Reshaping a nanobody against a Paraburkholderia recombinase

A surface that mixes charged side chains, small hydrophobic patches and exposed backbone is a demanding partner, because every polar group a binder covers gives up water and needs something in return. Here that surface spanned helices and a strand edge on a recombinase family protein from Paraburkholderia, possibly a single domain of it.

The target sequence: MATGKRIGYARVSTEEQHLDLQLAALEAYGCDRVYSDHGISGGRFDRPGLRAALAAARTGSTLVVWRLDRLGRSLSDLATLVGNLGQRGVRIVSLTESLDTGSASGRFTFHMLAALAEFERG

The starting binder, a 120-residue nanobody: DVQLVESGGGLVQPGGSLRLSCAASGDIFRIESIGWYRQAPGKQRELVATIFRSGRTIYADSVKGRFTISRDNAKNTVYLQMNSLRPEDTAVYYCNAGTRISPNGMQRYWGQGTLVTVSS

Predicted starting complex, target first:
Amino acid sequence: MATGKRIGYARVSTEEQHLDLQLAALEAYGCDRVYSDHGISGGRFDRPGLRAALAAARTGSTLVVWRLDRLGRSLSDLATLVGNLGQRGVRIVSLTESLDTGSASGRFTFHMLAALAEFERG
Amino acid sequence: DVQLVESGGGLVQPGGSLRLSCAASGDIFRIESIGWYRQAPGKQRELVATIFRSGRTIYADSVKGRFTISRDNAKNTVYLQMNSLRPEDTAVYYCNAGTRISPNGMQRYWGQGTLVTVSS
């Protein structure tokens, strides 16, 4: 497998054992590099692990997370991030939601959810 | 900066056993986990088992109760004891080490792979 093609991101607030399980899932998917953040409190605004993961993602890379909520605090932030990554040719996979923007069904699902959220939430 | 050498693969009949070894060298103090992945022809690579620095272990559901991962720190070697082998366990088995490259980042290193064939 090509080094740097699949980049994992994990985030936990309190439990090292939960991070180990996220790391194992990311490794099973074939992530060559994994970045993480250990948030201890709700006052933490900086996510250097996520920033490093986003910087490592190049055209043709896949960003892999355990759940979509690891990427953002709000649907608006998530939609912006997914859009920016898509423009750069970066595919997104969420293991728990079984969602993959590299597939036609996954891209369709993301577009439909984004459109629905914008229409219903204003 | 980490090198991994697998051994112990081979041909075995269904119901048999094999023990795989993965010897680690290089910058071994940065290793946070060593584990085994496998890849069957035409399939995606999948996790088999991992052992962490803490001693915690994780197994794929398909191998729980049949495979055991263990570590010999004096030899910097991780073992995978594979019992009750089935034809679907046939694959190339790769050793993998996760090393810390920054406070927030891990890099994985892979061995060359060792073939396990379970044939009736």

Residues are numbered sequentially along each chain, not by an antibody scheme. All structures and effects on binding were computed, not measured. Initially, the nanobody's framework and CDR2 lay against the target helix bearing Asp20 and Glu27, while CDR3 paired with the strand around Val34 and Ser36. Each candidate was made from the current lead and compared with it. All substitutions were in the binder.

The first candidate, Gln107→Asn, shortened a CDR3 side chain that hydrogen-bonded to target Arg33. It was predicted to be neutral for binding. Asn107 merely rested against Arg33, while binder Arg56 gained a salt bridge to target Asp20, perhaps offsetting the lost bond.

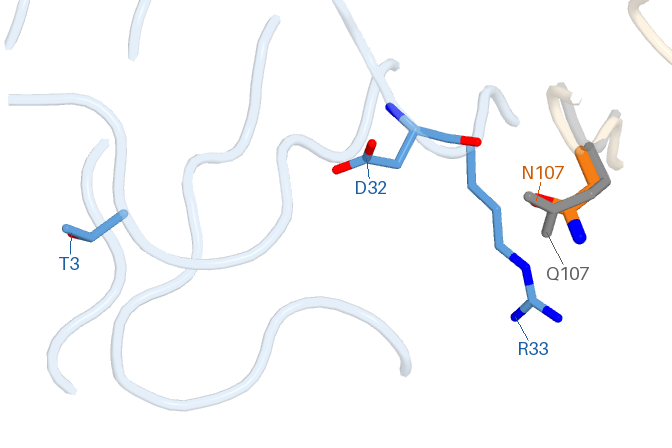
Gln107→Asn near target Asp32 and Arg33, with the old side chain gray, the new one orange and target residues blue. Each close-up shows one of several predicted models, with close polar atoms joined by dashes; some don't hold up in repeat predictions, and the text doesn't count them.

Gly105→Asn added a side chain where CDR3 only grazed target Val34 and Tyr35. This was a predicted setback. The model could not place the complex reliably, leaving the cause unclear.

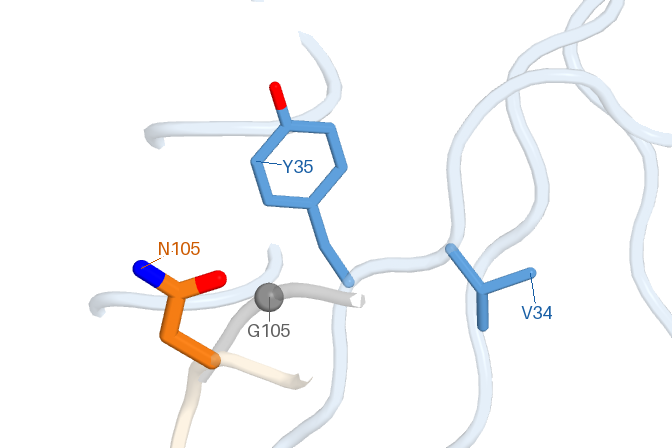
Gly105→Asn beside target Val34 and Tyr35.

Arg56→Asn replaced a CDR2 residue that leaned on target Gln17. The computed verdict was neutral. Asn56 hydrogen-bonded to target Asp20, apparently trading one modest contact for another.

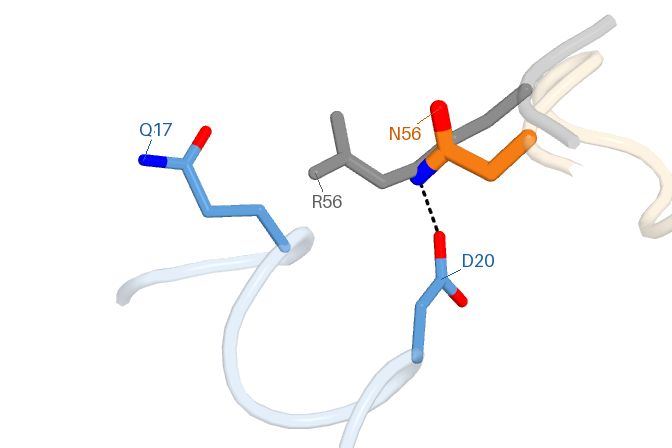
Arg56→Asn with target Gln17 and Asp20.

Arg108→Glu reversed the charge of a CDR3 residue that formed a salt bridge with target Asp32 and hydrogen-bonded to the backbone of Glu27, Cys31 and Asp32. Against the current lead, it lost on predicted binding. No trustworthy pose emerged, but glutamate would be expected to repel these acidic neighbours, and its side chain cannot donate hydrogen bonds to backbone carbonyls.

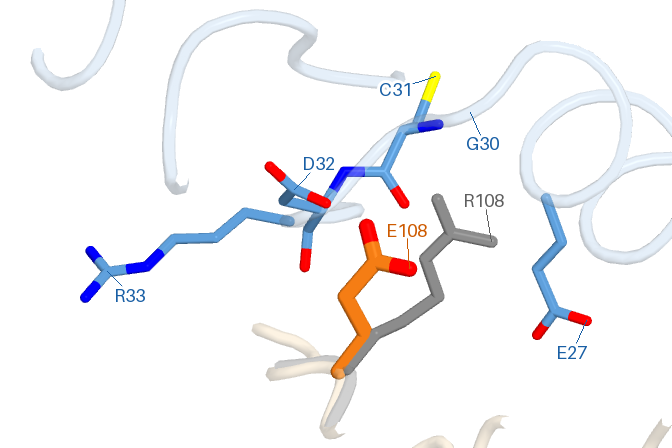
Arg108→Glu, overlaid on the earlier design's pose, near target Glu27, Cys31 and Asp32.

The next candidate combined Phe52→Leu, Asn104→Arg and Gly105→Glu. Phe52 had touched target Asp20, Asn104 had bonded to the Ser36 backbone and lain against Pro48 and Gly49, and Gly105 had skimmed the strand. The prediction was essentially unchanged affinity. The binding geometry was uncertain, and opposing effects could have cancelled.

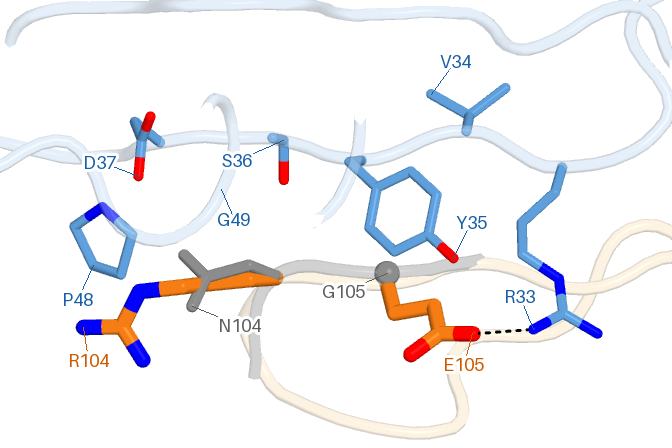
Asn104→Arg and Gly105→Glu along target Arg33 to Asp37, Pro48 and Gly49.

Gly105→Thr put a branched side chain at the same light contact with target Val34 and Tyr35. It was predicted to be neutral. Although its pose was unresolved, the result suggested that glycine was not essential here.

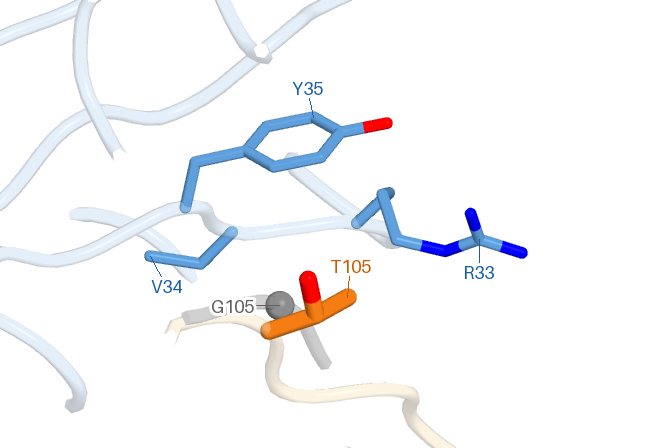
Gly105→Thr near target Arg33, Val34 and Tyr35.

Thr50→Ile removed a CDR2 hydroxyl from a residue that scarcely reached target Glu27. In the model, this was a neutral change. Ile50 made no lasting target contact, so probably little was lost or gained.

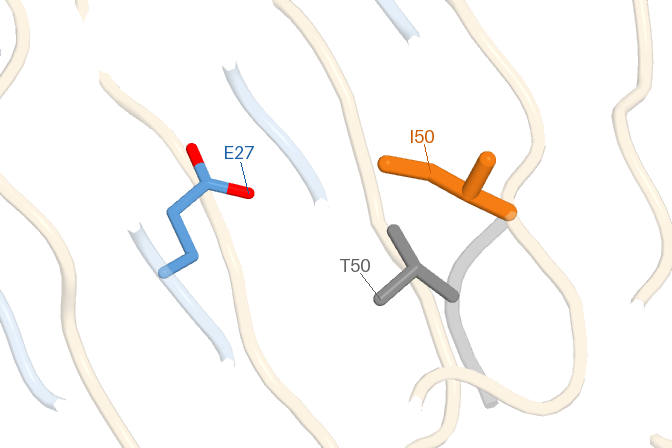
Thr50→Ile beside target Glu27.

Pro103→Glu, Asn104→His and Gly105→Arg together rewrote a stretch of CDR3. Pro103 had no consistent contact, Asn104 held the target's Ser36 backbone, and Gly105 brushed Val34 and Tyr35. The computed verdict was a gain, and this candidate became the current lead.

His104 kept the backbone bonds and the packing against Pro48 and Gly49, and added a hydrogen bond to target Asp37. Arg105 lay against Tyr35, though near the like-charged Arg33, and Glu103 just reached Ser36. Elsewhere, binder Thr50 now hydrogen-bonded to target Glu27 and binder Phe52 reached Leu23, while Gln107 lost its bond to Arg33. The added contacts plausibly outweighed the losses, but no single substitution could be credited.

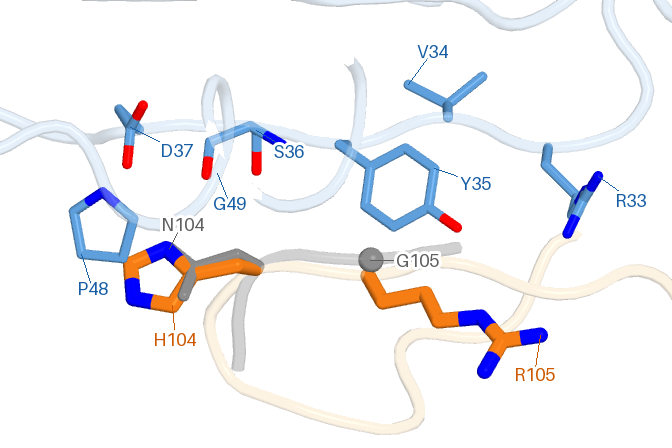
Asn104→His and Gly105→Arg with target Arg33, Tyr35, Ser36 and Asp37.

His104→Phe, Met106→Thr and Arg108→Tyr came next. His104 had bonded to target Ser36 and Asp37, Met106 had touched Leu23 and paired with the Val34 backbone, and Arg108 now had its salt bridge with Glu27. The candidate lost heavily on predicted binding and had no dependable pose. Removing a hydrogen-bonding ring, a long hydrophobic chain and a positive charge at once probably undermined CDR3's hold, though the blame could not be apportioned.

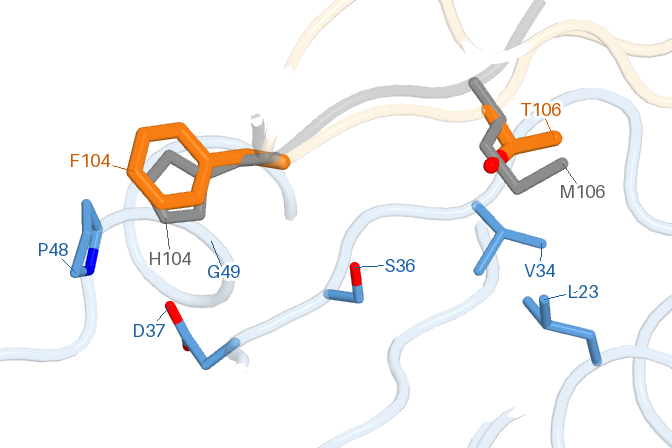
His104→Phe and Met106→Thr near target Leu23, Val34, Ser36 and Asp37.

His104→Arg alone replaced the ring that bonded to target Asp37 and sat against Pro48 and Gly49. The prediction was a large loss of affinity, with no reliable pose. Arginine may fit this spot less well than compact histidine, despite the nearby acid. It had appeared in an earlier neutral combination, but with different neighbours and against a different lead.

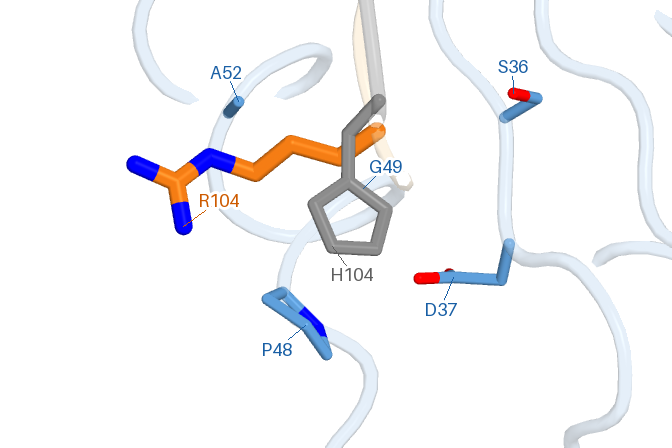
His104→Arg among target Ser36, Asp37, Pro48 and Gly49.

Ile58→Val trimmed one carbon from a CDR2 side chain resting on target Ala24 and Glu27. It was predicted to be detrimental. The pose was uncertain, but valine may have been too short to cover the helix surface.

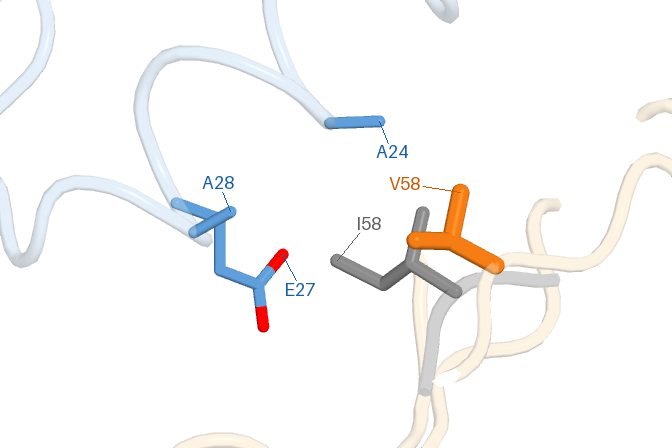
Ile58→Val near target Ala24, Glu27 and Ala28.

Phe52→Leu, now on its own, replaced a ring spanning target Asp20, Leu23 and Ala24. This was a modelled setback. Leu52 reached only Asp20, and binder Thr50 lost hold of Glu27. The broad ring apparently mattered in this lead, where it covered more of the helix than when leucine was first tried.

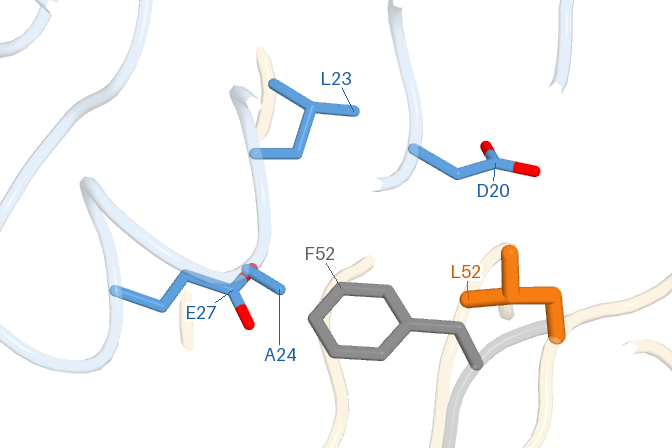
Phe52→Leu against target Asp20, Leu23, Ala24 and Glu27.

Gln107→Asp placed a negative charge at a position that no longer touched the target consistently. The computed verdict was a gain, making this the current lead. Asp107 formed a salt bridge with target Arg33, and binder Arg105 now packed against that arginine too. The acid may have eased repulsion between the two. Similarly sized asparagine had been neutral in the starting design, which pointed to charge as the useful feature.

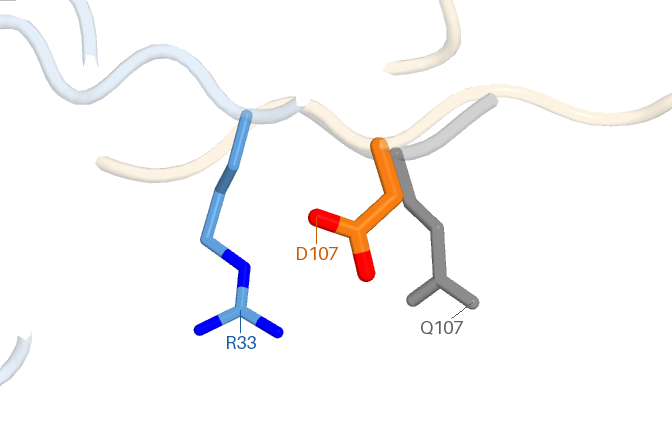
Gln107→Asp beside target Arg33.

Another candidate joined Thr50→Ala, Arg56→Thr and His104→Asn. Thr50 had hydrogen-bonded to target Glu27, Arg56 had formed a salt bridge with Asp20 and touched Leu21, and His104 had bonded to Asp37. Against the current lead, it lost on predicted binding. Ala50 fell out of contact, Thr56 only grazed Asp20, and Asn104 kept the Ser36 backbone bonds but lost Asp37 and Pro48. Giving up three interactions with target acids was a plausible cause, though their shares were unknown.

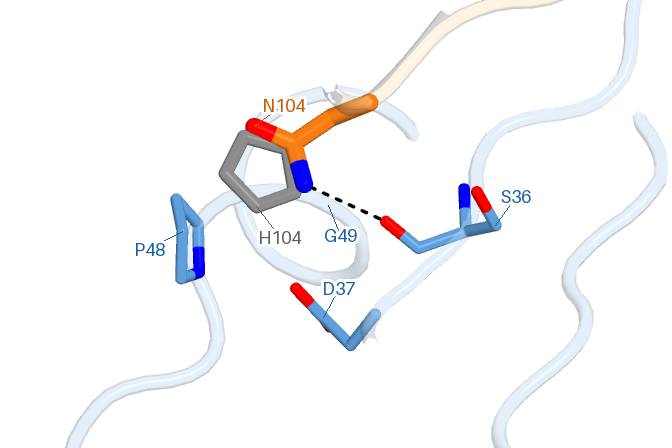
His104→Asn with target Ser36, Asp37, Pro48 and Gly49.

Gly98→Leu added a hydrophobic side chain at a CDR3 position with no stable target contact. The prediction was a gain of affinity, and the substitution was kept. Leu98 nestled against target Leu23 and Val34, probably burying nonpolar surface between helix and strand, while binder Arg56 lost its packing against Asp20.

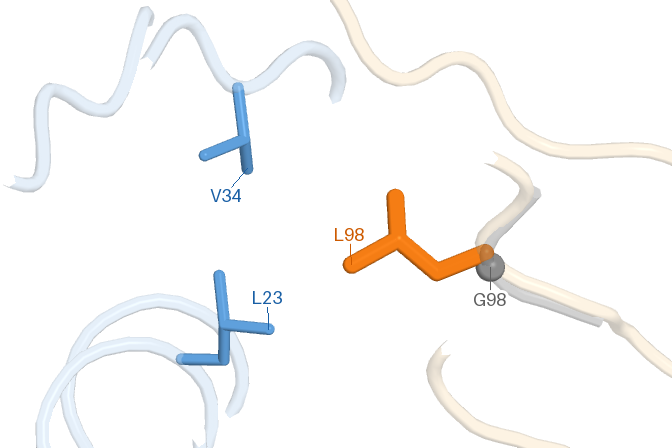
Gly98→Leu against target Leu23 and Val34.

That candidate was the best overall, carrying Gly98→Leu, Pro103→Glu, Asn104→His, Gly105→Arg and Gln107→Asp. It was predicted to bind far better than the starting nanobody, with a confidently modelled interface.

The final sequence: DVQLVESGGGLVQPGGSLRLSCAASGDIFRIESIGWYRQAPGKQRELVATIFRSGRTIYADSVKGRFTISRDNAKNTVYLQMNSLRPEDTAVYYCNALTRISEHRMDRYWGQGTLVTVSS

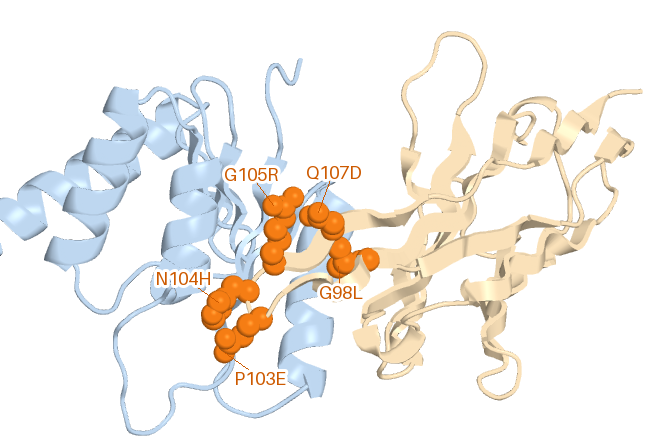
The final complex, with the target pale blue, the binder pale orange and side chains that differ from the start as orange spheres.

For this target, the predictions favor a CDR3 that pairs with the backbone of Val34 and Ser36 through binder positions 106 and 104, with histidine at 104 also reaching target Asp37. They favor an acid at binder position 107 facing target Arg33, and arginine at 108 beside the acidic Glu27 and Asp32. Hydrophobic side chains, binder Leu98 and Met106, suit the target's Leu23 and Val34. On the target helix, the preferred arrangement has an aromatic ring at binder position 52 and isoleucine at 58, with binder Tyr37 and Thr50 hydrogen-bonding to Glu27. The predictions argue against smaller side chains at binder positions 52 and 58, an acid at 108, asparagine in place of Gly105, and swapping His104 for arginine.